The target is a YdhG-like domain-containing protein from Alphaproteobacteria, possibly one domain of it: MTLDGIPGPVRAVIDGYPPQAREGVLALRGLILEVAGRLPEVGPLDETLKWGQPAYLPRRPRTGSTLRVGLHKGAQFALFAHCQTSIISDYAQAFPAWDRLDGNRAVLFDTPGQVEPERLSHLVRHALTYHL

The starting binder is a nanobody: QVQLVESGGGLVQPGGSLRLSCAASGFTFEDYNMAWFRQAPGKEREGVSWLNQFSDLATYVDSVKDRFTISRHNANNTVYLQMNMLKPEDTAIYYCAALRDSDDDPIAENMDYWGQGTQVTVSS

Computed backbone of the complex, before any changes:
């Protein structure tokens, strides 16, 4: 049983991450849930695994696009959006040169301190309301 | 032109091992999640193992966990399935598959590309 409310399978994956990545992923998770909690139209997110990555699905009701978090070969950890959406590209236009990006698929992080909640909340809100 | 070409199948005794290979061409290999599926006679195609494109994290169905190992070698555009402690119930055609969109579940209906398959027969 996890006291932080993380589903067992998701917790097991996060617990296997290197310490910096685990801390950063948990910070991203906290941000995603905090933003979702401030959006009454989004409702509760489904928290599960997609291709082994923790995933946050706004489908009850379906208001937006799934966000994922996890490891990345080019960084310590990352925040992922669906590659066919405008989520990452719009974030890059709004906040140019603030973050490292992997095309239109991810925001990359090397340390947990790089997870800046004010700026990243814009990306998260865009994703969770993408279909509204 | 996208191609996924499986090889390495064959006949093996129970308890034996085989290593399957899937050579990929016609797409940017690193941008795709890779998976192995199998289809036994008279059954639906089922997932066996898959790799996340971003971290090469491996996932396995329970029936093959600790016996099968999936890996990928980006320099050769190849994904592998090492199959150990093979059982008669592992007898199937094994298919390589690729999916670009990590937001979709790793089920057969979502795959972008398929190989033609390679037969694995575990004789009792």
């Amino acid at each position: 049983m996890t006291l932080d409310g993380i589903p067992g399978p998701v917790r097991a994956v996060i617990d296997g991450y290197p310490p910096q990545a685990r801390e950063g992923v948990l910070a991203l998770r906290g941000l995603i849930l905090e933003v979702a909690g401030r959006l009454p139209e989004v409702g509760p997110l489904d928290e599960t695994l997609k291709w082994g990555q923790p995933a946050y699905l706004p489908r009850r009701p379906r208001t937006g696009s799934t966000l994922r978090v996890g490891l990345h070969k080019g960084a310590q950890f990352a925040l992922f959006a669906h590659c066919q959406t405008s989520i990452i590209s719009d974030y890059a236009q709004a906040f140019p040169a603030w973050d490292r990006l992997d095309g239109n698929r991810a925001v990359l992080f090397d340390t947990p301190g790089q997870v800046e909640p004010e700026r990243l909340s814009h990306l998260v809100r865009h994703a969770l309301t993408y279909h509204l | 032109q996208v191609q996924l070409v499986e090889s390495g199948g064959g006949l093996v005794q129970p308890g034996g091992s085989l290593r399957l290979s899937c050579a990929a061409s016609g797409f940017t290999f690193e941008d795709y999640n890779m998976a192995w599926f199998r289809q036994a006679p008279g059954k639906e195609r089922e997932g066996v193992s898959w790799l996340n494109q971003f971290s090469d994290l491996a996932t396995y169905v329970d029936s093959v966990k600790d016996r099968f190992t999936i890996s990928r070698h980006n320099a050769n555009n190849t994904v592998y399935l090492q199959m150990n402690m093979l059982k008669p119930e592992d007898t199937a055609i094994y298919y390589c598959a690729a999916l670009r969109d990590s937001d979709d579940d790793p089920i057969a209906e979502n795959m972008d590309y398929w190989g033609q398959g390679t037969q694995v027969t575990v004789s009792s």

The site takes in the target's loop residues Trp51, His72, Lys73 and His82, and its strand residues Lys50, Arg68, Phe80 and Arg105. Numbering is sequential along each chain, and residues belong to the binder unless marked as the target's. All structures and binding effects here are computed, not measured. Each mutant is compared with the parent sequence, the best design so far, which changes only where stated.

What follows from Leu51 to Tyr and Asp56 to Tyr in CDR2, with Ser102 to Gly in CDR3? Asp56 forms a salt bridge with target Lys73, while the other two only graze the target. Predicted binding is sharply reduced, and no reliable complex emerges. Losing the charge pair may contribute.

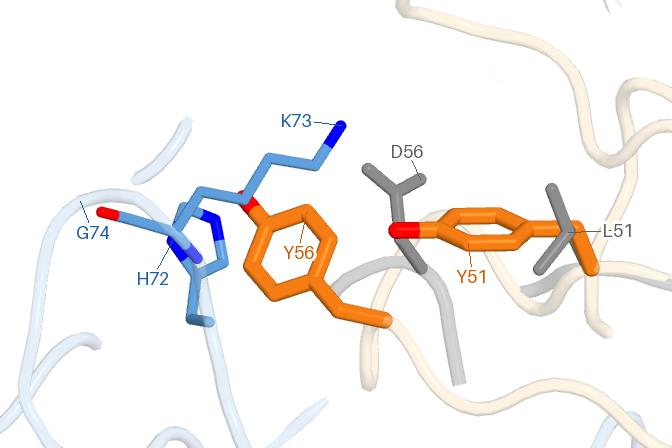
Asp56 to Tyr and Leu51 to Tyr, overlaid on the parent's pose near target His72 and Lys73, with old side chains gray, new ones orange and target residues blue. In every panel, a dashed line is a polar contact in that particular model; the text counts only contacts that most of the models share.

How do Gln53 to Glu and Phe54 to Tyr fare? Both CDR2 residues make backbone hydrogen bonds to target Lys73, and Phe54 rests against target His72, Phe80 and Arg105. The pair is predicted to be strongly deleterious. The binder's placement becomes uncertain, leaving the added charge and the added hydroxyl both under suspicion.

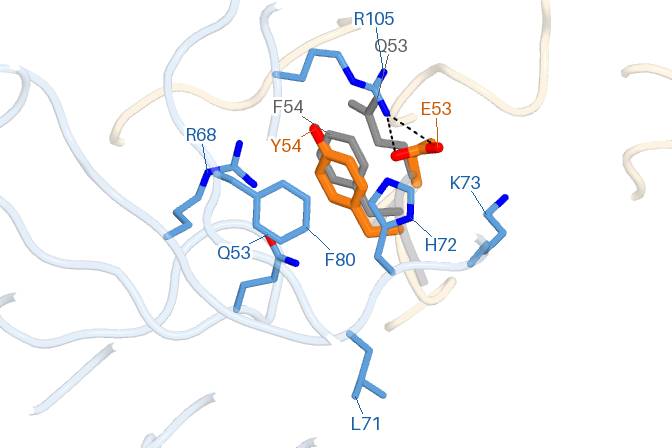
Gln53 to Glu and Phe54 to Tyr near target His72, Lys73, Phe80 and Arg105.

What about Glu30 to Asp with Phe54 to Asp? Glu30, in CDR1, makes no lasting contact, whereas Phe54 lies against target His72, Phe80 and Arg105. By the model, this mutant is far less likely to bind. It finds no dependable orientation, plausibly because a small carboxylate cannot replace an aromatic ring's packing.

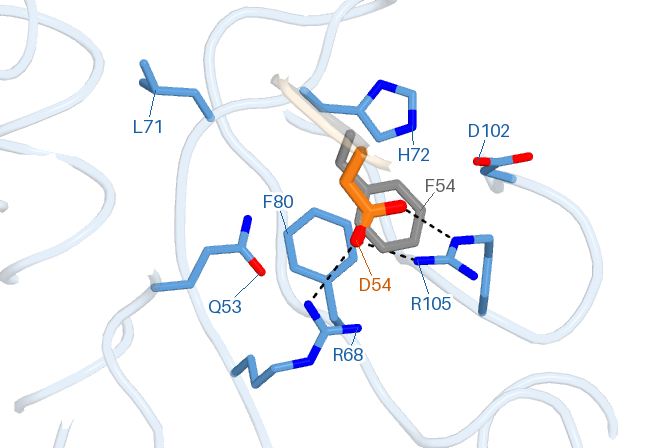
Phe54 to Asp near target His72, Phe80 and Arg105.

In CDR3, what comes of Asp101 to Arg, Ser102 to Ala and Asp103 to Gly? Both aspartates touch target His82, Asp103 hydrogen-bonds to target Thr66, and Ser102 contributes little contact. The set is predicted to be severely damaging. No convincing complex forms, perhaps because polar contacts and loop shape are disturbed together.

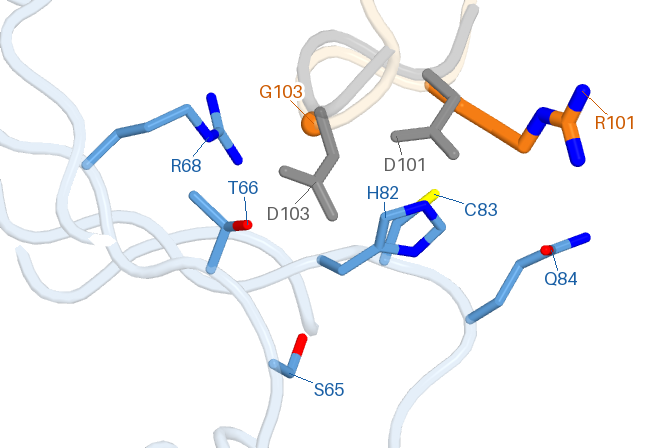
Asp101 to Arg and Asp103 to Gly near target Thr66, Arg68 and His82.

What is the effect of Gln53 to Lys, Asp104 to Thr and Ile107 to Thr? Gln53 and Asp104 make backbone hydrogen bonds to target Lys73 and Trp51, respectively, while Ile107 has no steady partner. The combination is predicted to be beneficial and becomes the parent sequence. Both bonds survive, as backbone bonds can, and Thr107 stays clear. Lys53 even brings a like charge near target Arg105, so the contacts do not explain the gain.

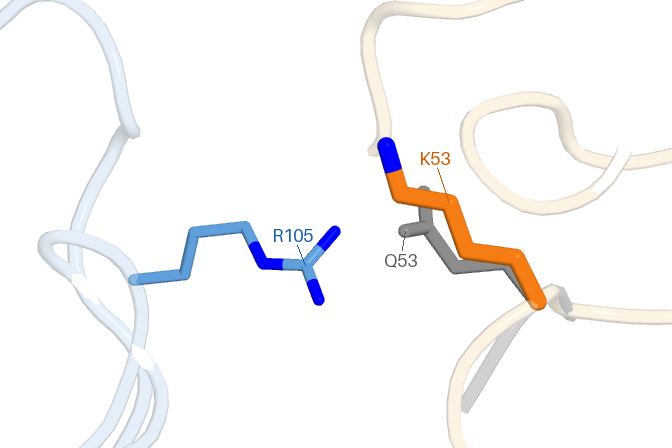
Gln53 to Lys beside target Arg105.

How does the interface respond to Asp105 to Val and Pro106 to Asn? Asp105 pairs with the charge of target Lys50, and Pro106 leans on target Trp51. Predicted binding is reduced. The replacements touch the same partners, and Asp103 gains a backbone hydrogen bond to target Lys50. Valine cannot keep the salt bridge, however, which is a likely cost.

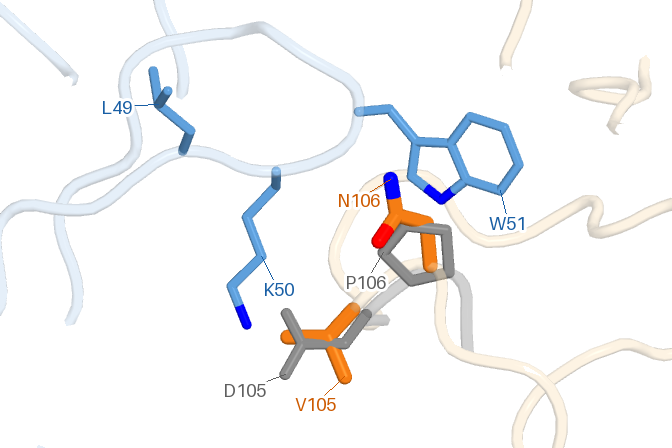
Asp105 to Val and Pro106 to Asn beside target Lys50 and Trp51.

What happens with Asn33 to Gln and Ser102 to Ala? Asn33, in CDR1, sits against target Trp51, and Ser102 brushes target Lys50, Trp51 and Arg68. The mutant is predicted to be much less likely to bind, with no settled binding mode. The longer amide may crowd the tryptophan, though the lost serine hydroxyl could also matter.

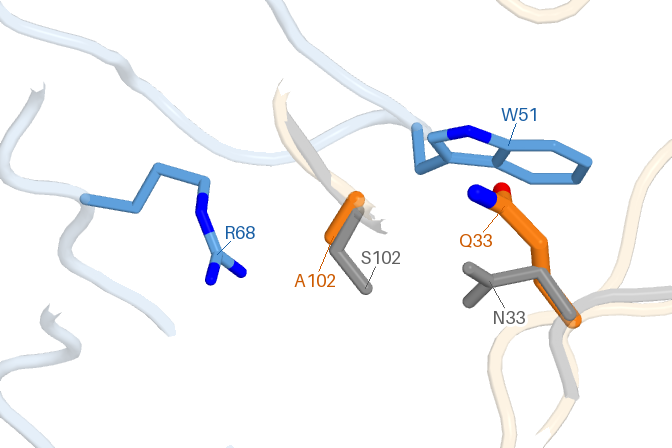
Asn33 to Gln and Ser102 to Ala, overlaid on the parent's pose near target Trp51 and Arg68.

Where do Ser55 to Phe and Asp56 to Gln lead? Ser55 contacts target Leu71, and Asp56 has its salt bridge to target Lys73. The substitutions are predicted to be highly deleterious. The model cannot place the binder reliably, possibly because CDR2 gains bulk just as it loses a charge pair.

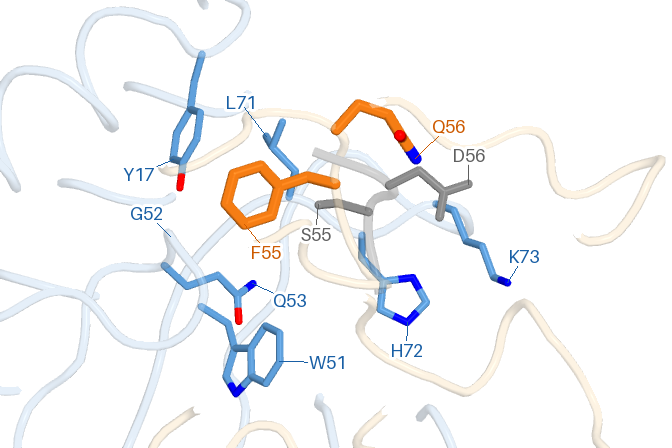
Ser55 to Phe and Asp56 to Gln near target Leu71 and Lys73.

What do Asp101 to Asn and Asp103 to Ile do? In this parent, Asp101 hydrogen-bonds to target His82, while Asp103 forms a salt bridge with target Arg68 and touches target Thr66 and His82. Predicted binding falls steeply, and no trustworthy complex remains. Removing both acids beside a basic patch may be responsible.

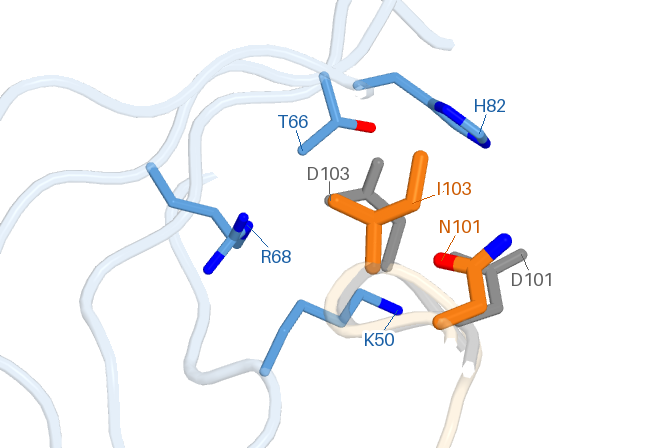
Asp101 to Asn and Asp103 to Ile near target Thr66, Arg68 and His82.

How do Ala58 to Gly and Leu99 to Ala compare with the parent? Ala58, in CDR2, has no regular contact, and Leu99, in CDR3, presses on target Trp51. The pair is predicted to be advantageous and is carried forward. Ala99 still touches that tryptophan, which gains hydrogen bonds from Thr104 and the Asp101 backbone, while Asp101 gives up its bond to target His82. Smaller side chains may let the loops settle around the tryptophan.

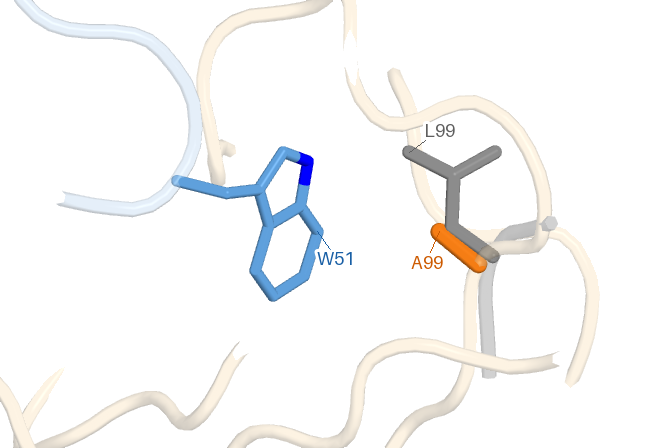
Leu99 to Ala beside target Trp51.

What results from Leu51 to Val, Ser55 to Arg and Ala99 to Pro? Leu51 skims target Trp51, Ala99 packs against it, and Ser55 meets target Leu71. By the model, binding becomes far less likely, and the arrangement is unresolved. Proline could distort CDR3, or arginine could be repelled by target Lys73.

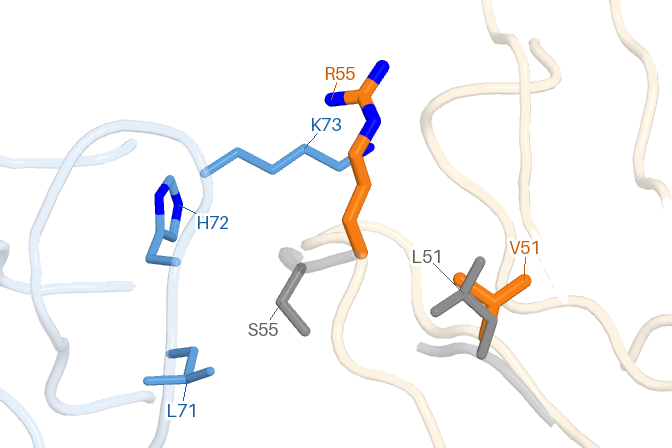
Ser55 to Arg and Leu51 to Val, overlaid on the parent's pose near target Leu71 and Lys73.

What of Phe54 to Tyr, Leu57 to Phe and Thr104 to Lys? Phe54 contacts target His72, Phe80 and Arg105, Leu57 lies on target Tyr17 and Leu71, and Thr104 hydrogen-bonds to target Trp51. The set is predicted to be deleterious. Tyr54 keeps its backbone bond and aromatic neighbors, so tyrosine can fit, but it loses target Arg105. Lys104 loses the hydrogen bond. These losses seem to outweigh new packing by Phe57 on target Gly16 and Thr59 on target Gly52.

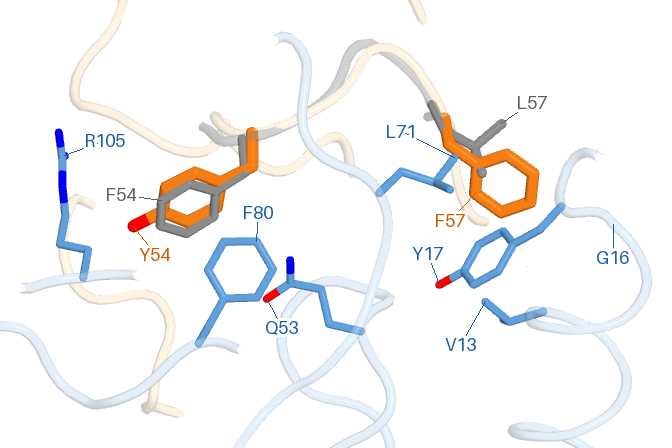
Phe54 to Tyr and Leu57 to Phe near target Gly16, Tyr17, Leu71, Phe80 and Arg105.

How do Asn33 to Leu, Arg100 to Asn and Asp103 to Ser turn out? Asn33 borders target Trp51, Arg100 now has no stable contact, and Asp103 pairs with target Arg68. Predicted binding is greatly reduced, without a credible complex. With glutamine also in an unfavorable mutant, position 33 may need a compact residue, although neither substitution is tested alone.

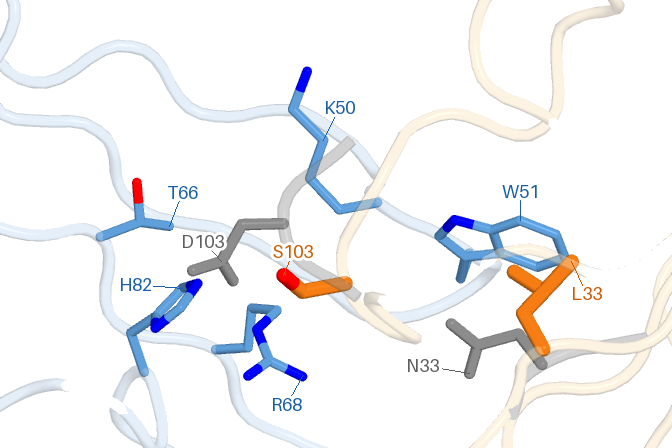
Asn33 to Leu and Asp103 to Ser, overlaid on the parent's pose near target Trp51 and Arg68.

What changes with Asp56 to Ser and Leu57 to Arg? Asp56 only grazes target Lys73 in this parent, while Leu57 nestles against target Tyr17 and Leu71. The pair is predicted to be very damaging. Ser56 remains marginal, Arg57 trades its packing for a hydrogen bond to the backbone of target Gly16, and Ser55 leaves target Leu71. That patch probably prefers a nonpolar partner.

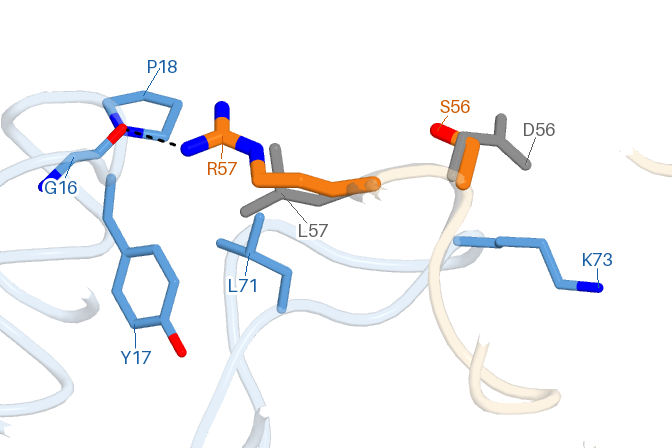
Leu57 to Arg and Asp56 to Ser near target Gly16, Tyr17, Leu71 and Lys73.

What do Asp103 to Arg and Pro106 to Asp bring? Asp103 has its salt bridge to target Arg68 and touches target Thr66 and His82, while Pro106 rests on target Trp51. Predicted binding is improved, making this the parent sequence. Arg103 bonds to target Trp51 through its own backbone, and Asp106 keeps the packing while hydrogen-bonding to that tryptophan's backbone. Asp101 gains a salt bridge and backbone bond to target Arg105, and the like-charge approaches of Lys53 to target Arg105 and Arg72 to target Lys73 disappear. This reorganization apparently outweighs losing the old salt bridge and Ser55's packing.

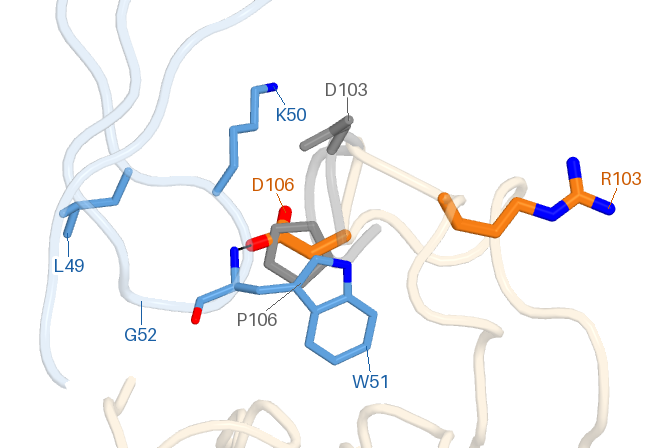
Asp103 to Arg and Pro106 to Asp near target Lys50 and Trp51, with the earlier binder overlaid on the new pose.

What follows Asp105 to Phe and Asp106 to Gln? Both aspartates hydrogen-bond with target Trp51, and Asp105 forms a salt bridge with target Lys50. The mutant is far less likely to bind, by the model, and lacks a well-defined complex. As with valine at 105, losing the lysine's acidic partner is a plausible cause.

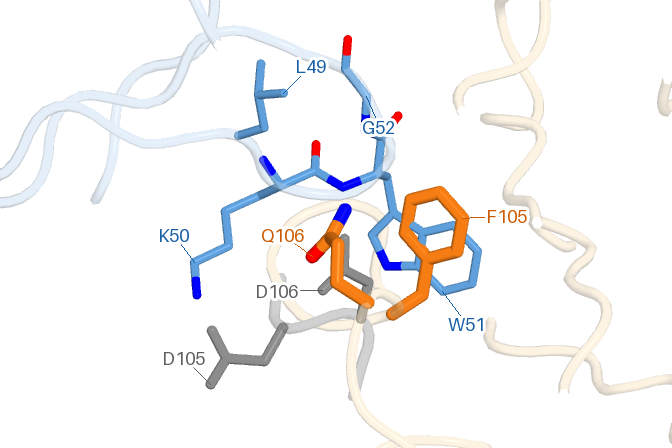
Asp105 to Phe and Asp106 to Gln, overlaid on the parent's pose near target Lys50 and Trp51.

How do Trp50 to Phe and Arg103 to Gly fare together? Trp50, in CDR2, packs against target Trp51, to which Arg103 makes a backbone hydrogen bond. They are predicted to be strongly deleterious. Phe50 still packs, but Gly103 loses the bond. Asp101 switches from target Arg105 to target His82, Ser102 loses its backbone bond to that histidine, and Lys53 again nears target Arg105. A smaller ring or a looser loop may undo the previous arrangement.

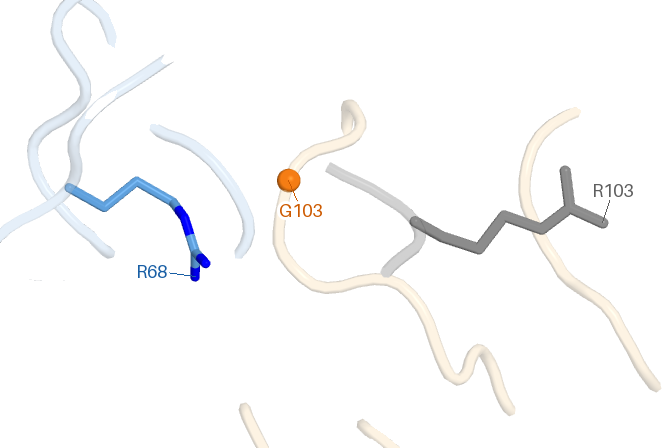
Arg103 to Gly near target Arg68, with the earlier binder overlaid on the new pose.

What is the outcome of Asn52 to Leu with Arg103 to Val? Asn52, in CDR2, hydrogen-bonds to the backbone of target Trp51 and touches target Gln53, while Arg103's backbone also bonds to the tryptophan. Predicted binding is drastically reduced, and no reliable placement is found. Leucine cannot supply the amide's hydrogen bond, and branched valine may strain CDR3.

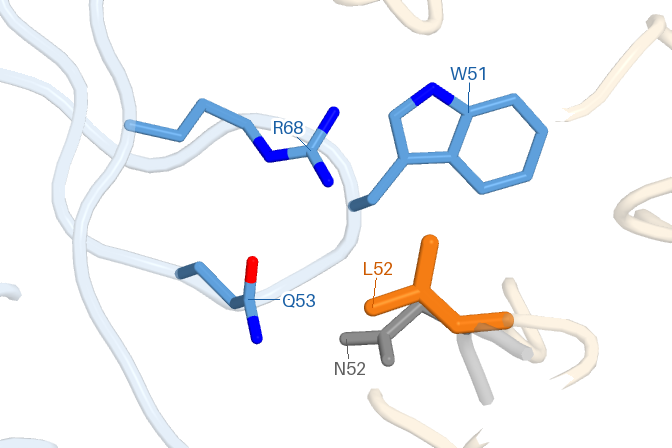
Asn52 to Leu near target Trp51, Gln53 and Arg68.

The best design overall carries Gln53 to Lys, Ala58 to Gly, Leu99 to Ala, Asp103 to Arg, Asp104 to Thr, Pro106 to Asp and Ile107 to Thr. It is predicted to be far more likely to bind than the start, and its interface is modelled with confidence.

Its sequence is: QVQLVESGGGLVQPGGSLRLSCAASGFTFEDYNMAWFRQAPGKEREGVSWLNKFSDLGTYVDSVKDRFTISRHNANNTVYLQMNMLKPEDTAIYYCAAARDSRTDDTAENMDYWGQGTQVTVSS

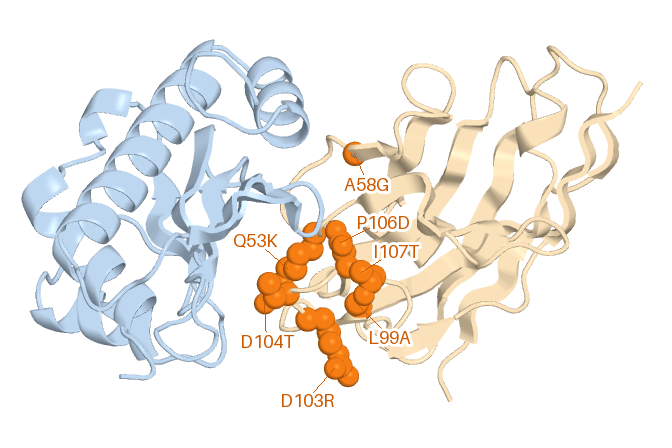
The final complex, with the target pale blue, the binder pale orange and side chains differing from the start as orange spheres.

The predictions favor a binder built around target Trp51. Asn33, Ala35, Trp50, Ala99 and Met111 pack against it, while Asn52, Asp106 and the backbones of Arg103 and Asp105 supply hydrogen bonds. They also favor Phe54 against target His72, Phe80 and Arg105, and nonpolar Leu57 against target Tyr17 and Leu71. Acids at 56, 101 and 105 complement target Lys73, Arg105 and Lys50, respectively.

Because substitutions always come in groups, these preferences are inferences. The predictions argue against removing those acids, enlarging residues 33 or 55, putting charge at 54 or 57, and placing glycine or a branched nonpolar side chain at 103.